# Fitting a nanobody to the GTP-binding protein Era

The target was Era from Pseudomonadota, possibly a single domain of it: MRLKSEIWVKAYVRRLASAGQQAYVVRHGDDDAGAIYIRINLLDGTSCLFGPAPASLSGAETDRRWVGHFKGEARADMEVDASLEREARTDPDLWIVEVESRNGAHGLEGWLTDA

The starting nanobody was: QVQLQESGGGLVQAGGSLRLSCAASGRIFDDDVMGWYRQAPGKEREFVATILDPELTDYADSVKGRFTISRDNAKNTVYLQMNSLKPEDTAVYYCAAILFGNLGKDPGNDGAPDYWGQGTQVTVSS

Predicted structure:
């Protein structure tokens, strides 16, 4: 059993706020188990996108890990928007958290994995 | 370093109530998840409850509706109100902290907490 998605999201947003970074829940997903997507808005018209790692890449089946979409590269905001719209059509229970970060800092480094 | 110290354990008759407290010393942030675990003799330590905020809690199925976790960040203290106690609740109860870097781990796994208290014994007599 993983930490509830709602608890994880609120703890993440609060940690970033304590560090002076703005982060918001853009889309509220399922409180218990909703997949959590993290958008890093670089504030230059581009964003990075992190989504849940596939189960085969998560280590123990209970750990939460993230993988960078687009090979971890920033893409135009419109391209990231379209990608998130497609994900939400497939999984309407997903969360989207947006982090505003000119330097790309996001706090996910300890949870990243390769695709 | 964080130190966690439980108190409030003891002997109580079935159907009774106890309130456990956990005082934290050191750096605990409002965004760190606090929890309670318990270990009965001869069994693995098991998850009881976690809390971030009063509205952001989770409970093991075996205690839902009977136990309430709460925290007072001004006092750096976490509580477990245990009502309708059963002999099966007899265990050593541990306070635990899950810091930000371990939020991705399963809290039901006793490897998820970063810090543990020394435990307080709760004994429920029939």
């Amino acid at each position: 059993m993983r930490l509830k998605s709602e608890i994880w999201v609120k703890a993440y947003v609060r940690r970033l706020a304590s560090a002076g970074q703005q982060a918001y829940v853009v889309r509220h997903g399922d409180d218990d188990a909703g997949a959590i997507y993290i958008r890093i808005n670089l504030l230059d018209g581009t964003s990075c996108l992190f989504g849940p790692a596939p189960a085969s890449l998560s280590g123990a089946e209970t750990d939460r890990r993230w993988v960078g979409h687009f090979k971890g590269e920033a893409r135009a905001d419109m391209e990231v928007d379209a990608s998130l719209e497609r994900e939400a059509r497939t999984d309407p229970d997903l969360w989207i958290v947006e982090v505003e970060s000119r330097n790309g800092a996001h706090g996910l480094e300890g949870w990243l994995t390769d695709a | 370093q964080v130190q966690l110290q439980e108190s409030g354990g003891g002997l109580v008759q079935a159907g009774g109530s106890l309130r456990l407290s956990c005082a934290a010393s050191g750096r605990i942030f409002d965004d760190d998840v606090m929890g309670w675990y318990r270990q009965a003799p001869g069994k693995e330590r098991e998850f009881v409850a976690t809390i971030l905020d009063p509205e952001l809690t989770d409970y093991a199925d075996s205690v839902k509706g009977r136990f309430t976790i709460s925290r007072d960040n001004a006092k750096n203290t976490v509580y477990l109100q245990m009502n309708s106690l059963k002999p099966e609740d007899t265990a050593v109860y541990y306070c635990a902290a899950i810091l930000f870097g371990n939020l991705g781990k399963d809290p039901g796994n006793d490897g998820a907490p970063d810090y543990w208290g020394q435990g307080t014994q709760v004994t429920v007599s029939s």

The site comprised the target's N-terminal loop (Met1 to Lys4), the helix that follows (Glu6 to Arg15), and loops around Asp63 and Trp111. It mixed nonpolar side chains with several positive charges, and all three of the binder's CDR loops reached it.

Residues are numbered sequentially along each chain, not by an antibody scheme. All structures and binding effects here were computed rather than measured. Each mutant was built on and compared with the incumbent, the best design up to that point.

## 1. K105N

The binder's Lys105, in CDR3, only grazed target Leu3 and Asp63. Asparagine was predicted to be tolerated, and the incumbent stayed. Asn105 made no steady contact, and the pose shifted: hydrogen bonds to target Lys4, Arg64 and Trp111 disappeared, perhaps offset by new packing on Leu3 and Trp8.

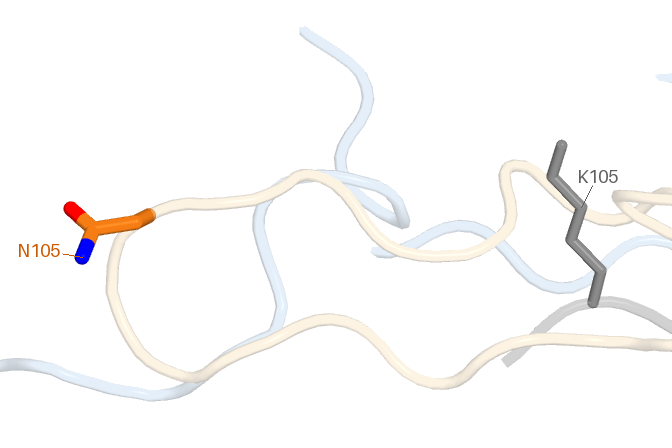
K105N, with the old binder laid onto the new pose, shows the old side chain in gray and the new in orange; target residues, blue elsewhere, are too distant to appear. Each close-up shows one of several predicted models, with close polar atoms joined by dashes; the discussion ignores those that don't recur across predictions.

## 2. L52I

In the binder's CDR2, Leu52 lay against Ile7, Lys10 and Ala11 of the target helix. With isoleucine, the modelled interface deteriorated. No reliable pose emerged, but branching nearer the backbone may fit this surface poorly, even with the same size and hydrophobic character.

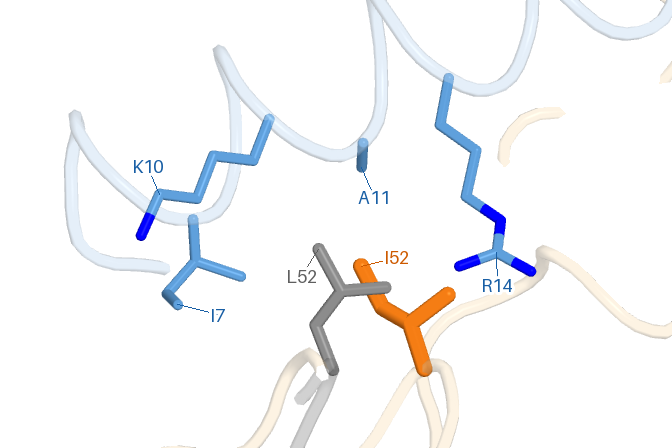
L52I beside target Ile7, Lys10, Ala11 and Arg14.

## 3. V33L + K105H

The binder's Val33, in CDR1, rested on target Leu3, while Lys105 hardly reached the target. Together, these mutations were predicted to diminish binding. The pose was uncertain. Leucine may have crowded target Leu3, although neither mutation was tested alone.

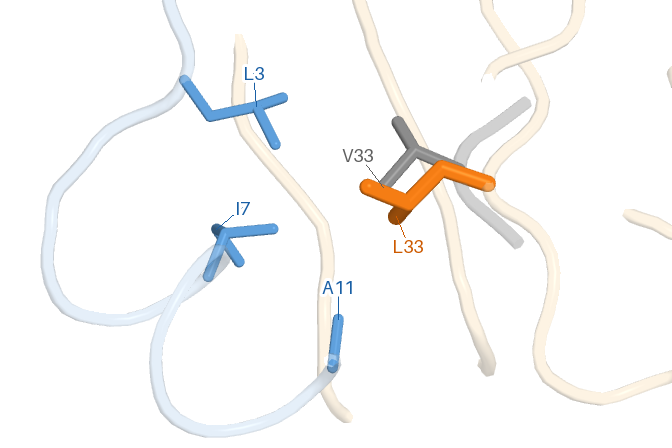
V33L near target Leu3, Ile7 and Ala11.

## 4. L52E

Glutamate replaced the binder's Leu52, which touched target Ile7, Lys10 and Ala11. The change was predicted to be severely damaging. The binder could not be placed with confidence. Despite the positive charges nearby, burying a carboxylate against nonpolar atoms probably cost too much in lost hydration.

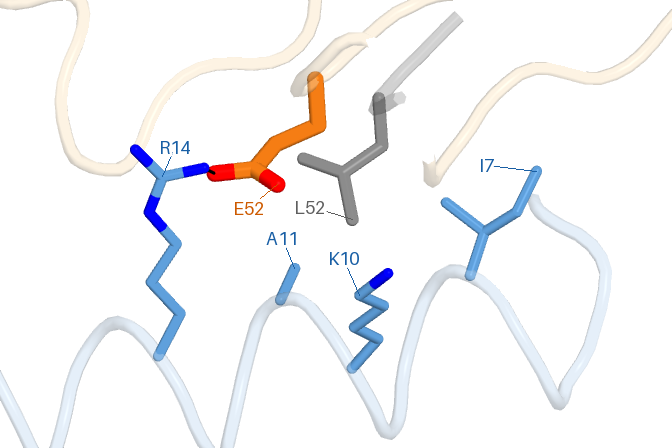
L52E with target Ile7, Lys10, Ala11 and Arg14.

## 5. F100Q

The binder's Phe100, in CDR3, nestled against target Tyr12, Arg15 and Trp111. Glutamine was predicted to diminish binding. Its contacts could not be established, but a flexible amide is plausibly a poor substitute for a flat ring among aromatic neighbours and an arginine.

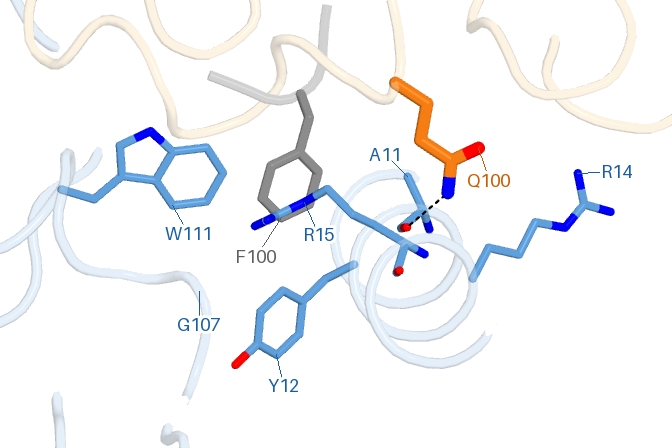
F100Q among target residues including Tyr12, Arg15 and Trp111.

## 6. L52Y + T57Y

Tyrosines replaced two binder residues in CDR2: Leu52, on the target helix, and Thr57, whose backbone hydrogen-bonded to target Lys4. The modelled interface deteriorated, leaving no dependable pose. A ring may be too bulky at position 52, though T57Y could share the blame.

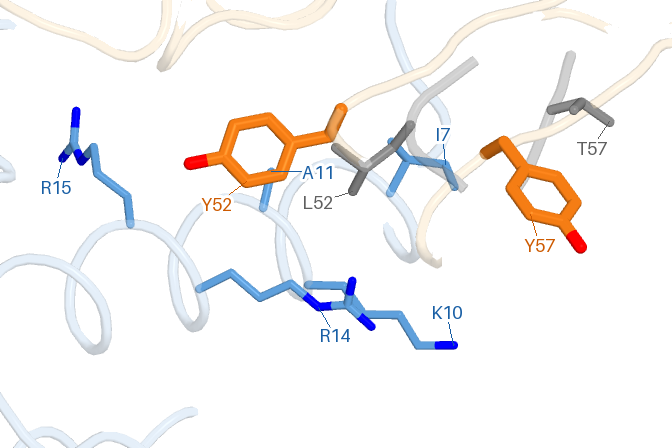
L52Y + T57Y with target Ile7, Lys10, Ala11, Arg14 and Arg15.

## 7. F100E

This mutant put a negative charge in place of the binder's Phe100, the ring against target Tyr12, Arg15 and Trp111. It was predicted to diminish binding sharply. The pose was unresolved, but any attraction to Arg15 presumably failed to repay the lost aromatic packing.

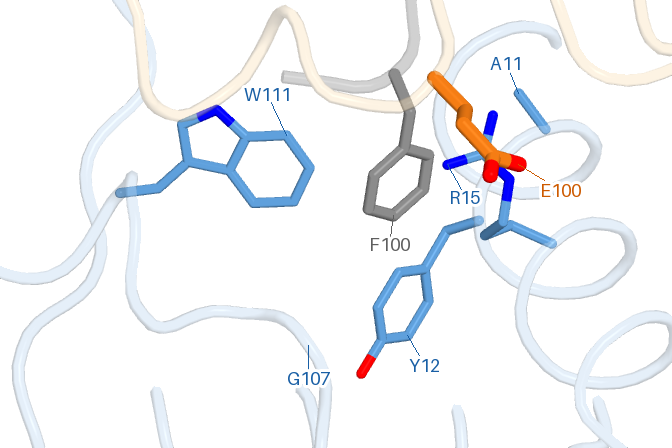
F100E laid onto the earlier design's pose, near target Tyr12, Arg15 and Trp111.

## 8. G101Y + D106N

In the binder's CDR3, the Gly101 backbone hydrogen-bonded to target Trp111, while Asp106 bonded to the backbone of target Met1 and packed against Met1 and Thr62. The pair was predicted to be roughly neutral and was not kept.

Tyr101 and Asn106 merely brushed target Arg15 and Gly110, respectively. The pose moved, also losing a salt bridge to target Arg15 and hydrogen bonds to Lys4 and Arg64. New packing of binder Val33, Tyr37 and Ile98 on target Ile7, Met1 and Leu3 may have compensated.

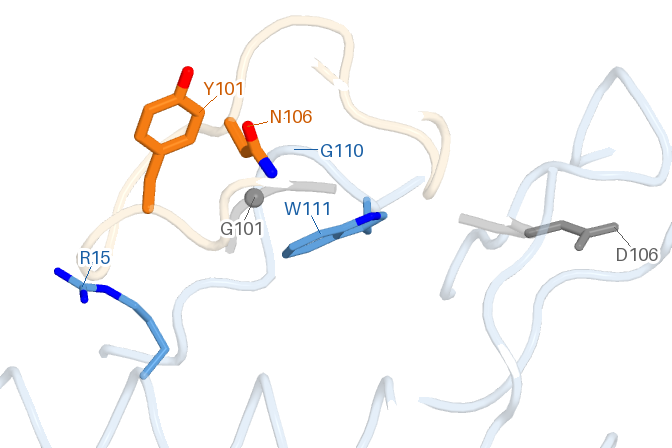
G101Y + D106N near target Arg15, Gly110 and Trp111, with the old binder laid onto the new pose.

## 9. P107S

The binder's Pro107, in CDR3, sat against target Arg2 and Leu3. With serine there, the modelled interface deteriorated greatly. No trustworthy pose remained. A small polar side chain probably offered too little nonpolar surface to the target's N-terminal loop.

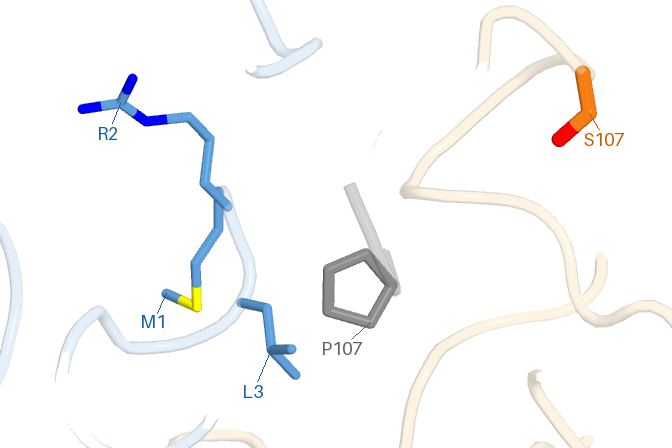
P107S laid onto the earlier design's pose, beside target Met1, Arg2 and Leu3.

## 10. V33W + L56W

Tryptophans replaced the binder's Val33, which touched target Leu3, and its CDR2 residue Leu56, which leaned on target Glu6 and Lys10. The combination was predicted to be highly damaging. Excess bulk is a plausible cause, but with an uncertain pose and two mutations, it cannot be pinned on either position.

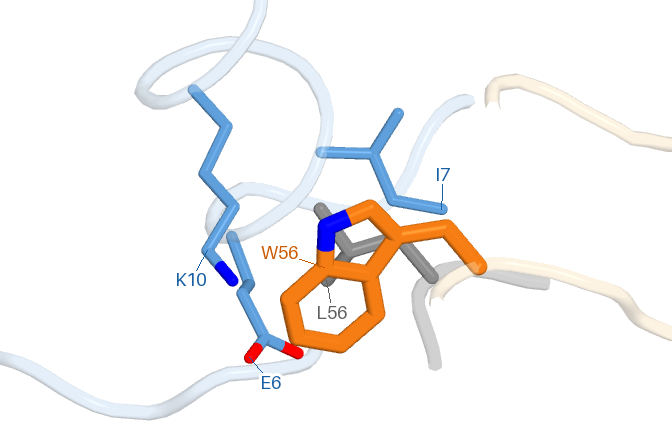
L56W next to target Glu6, Ile7 and Lys10.

## 11. L56S + F100Y

The binder's Leu56 lay against the charged target residues Glu6 and Lys10, and its Phe100 against target Tyr12, Arg15 and Trp111. These mutations were predicted to boost binding, and the double mutant became the incumbent.

Ser56 hydrogen-bonded to both Glu6 and Lys10, giving them a polar partner. Tyr100 kept the ring's packing and added a hydrogen bond to the backbone of target Gly107. Either change, or both, could explain the gain.

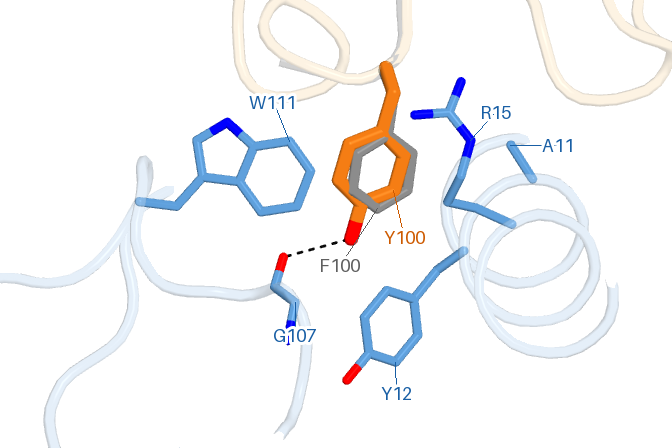
F100Y amid target Ala11, Tyr12, Arg15, Gly107 and Trp111.

## 12. F29L

In CDR1, the binder's Phe29 made only glancing contact with target Arg15. Leucine was predicted to be tolerated, without an advantage, and was not carried forward. Leu29 had no steady contact, and the backbone of binder Asp30 lost its hydrogen bond to target Arg14, apparently at little cost.

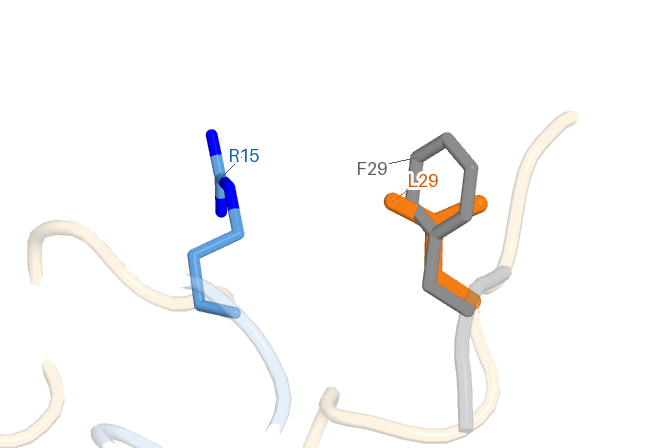
F29L beside target Arg15.

## 13. D31S

The binder's Asp31, also in CDR1, packed against target Ala11, Arg14 and Arg15, forming a salt bridge with Arg15 and a hydrogen bond to its backbone. Serine was predicted to be advantageous and joined L56S + F100Y in the incumbent.

Ser31 still touched Arg14 and Arg15, but both polar links vanished, as did the salt bridge from binder Asp32 to Arg15. These contacts do not explain the gain. Possibly a neutral side chain was cheaper to bury.

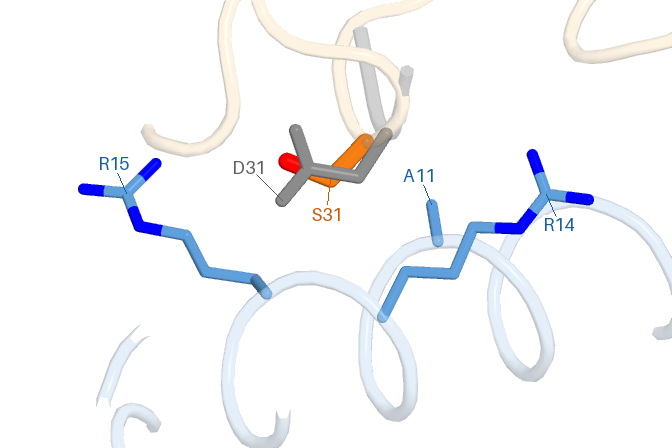
D31S against target Ala11, Arg14 and Arg15.

## 14. V33E

Glutamate took the place of the binder's Val33, which rested on target Leu3. The modelled interface deteriorated severely, and the incumbent stood. The pose was unreliable, but a charge facing leucine would likely lose water without gaining a partner.

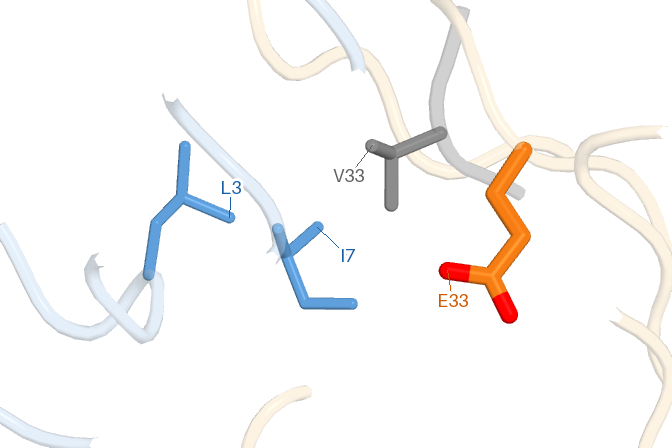
V33E near target Leu3 and Ile7.

## 15. P107I

Isoleucine replaced the binder's Pro107, beside target Arg2 and Leu3. The modelled interface improved, and the mutation was kept. Ile107 retained both contacts and added packing and a backbone-to-backbone hydrogen bond with target Met1, while binder Ser56 gained contact with target Ile7.

Unlike proline, isoleucine has a backbone NH to donate. So does serine, which fared badly here, suggesting that nonpolar bulk mattered too.

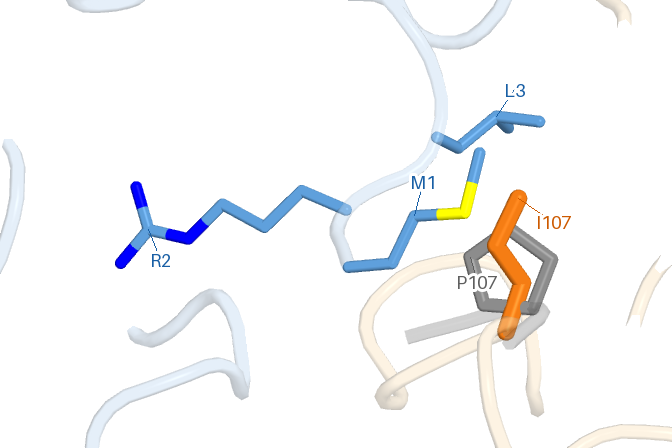
P107I alongside target Met1, Arg2 and Leu3.

## The final design

The best design carried D31S + L56S + F100Y + P107I. It had a confidently modelled interface and was predicted to bind far better than the start.

Its sequence was: QVQLQESGGGLVQAGGSLRLSCAASGRIFDSDVMGWYRQAPGKEREFVATILDPESTDYADSVKGRFTISRDNAKNTVYLQMNSLKPEDTAVYYCAAILYGNLGKDIGNDGAPDYWGQGTQVTVSS

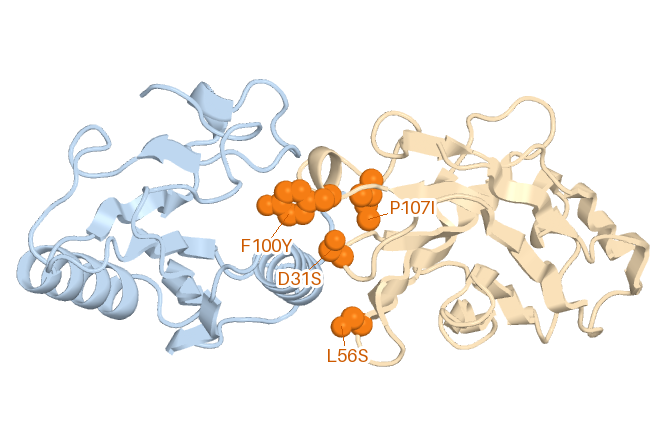
The whole final complex, with the target in pale blue, the binder in pale orange and side chains that differ from the start as orange spheres.

## What this target wants from a binder

The predictions favored nonpolar side chains of the right shape at three binder positions: Val33 on target Leu3, Leu52 on the helix around target Ile7 and Ala11, and Ile107 along the target's N-terminus. Binder position 100 favored an aromatic ring against target Tyr12, Arg15 and Trp111.

Around that core, the predictions favored small polar residues: serine at binder position 31, and at 56 when paired with Tyr100. Binder Asp53 and Asp58, never varied, supplied the final salt bridges, the former to target Lys10 and Arg14 and the latter to Lys4. Single changes at binder positions 29 and 105 mattered little.

The predictions argued against glutamate at binder positions 33, 52 and 100, serine at 107, glutamine at 100 and even isoleucine at 52. Larger residues at 33, 52 and 56 also looked risky, though they were tested only in pairs. For all the site's positive charge, the models favored close nonpolar packing over added acids at its core.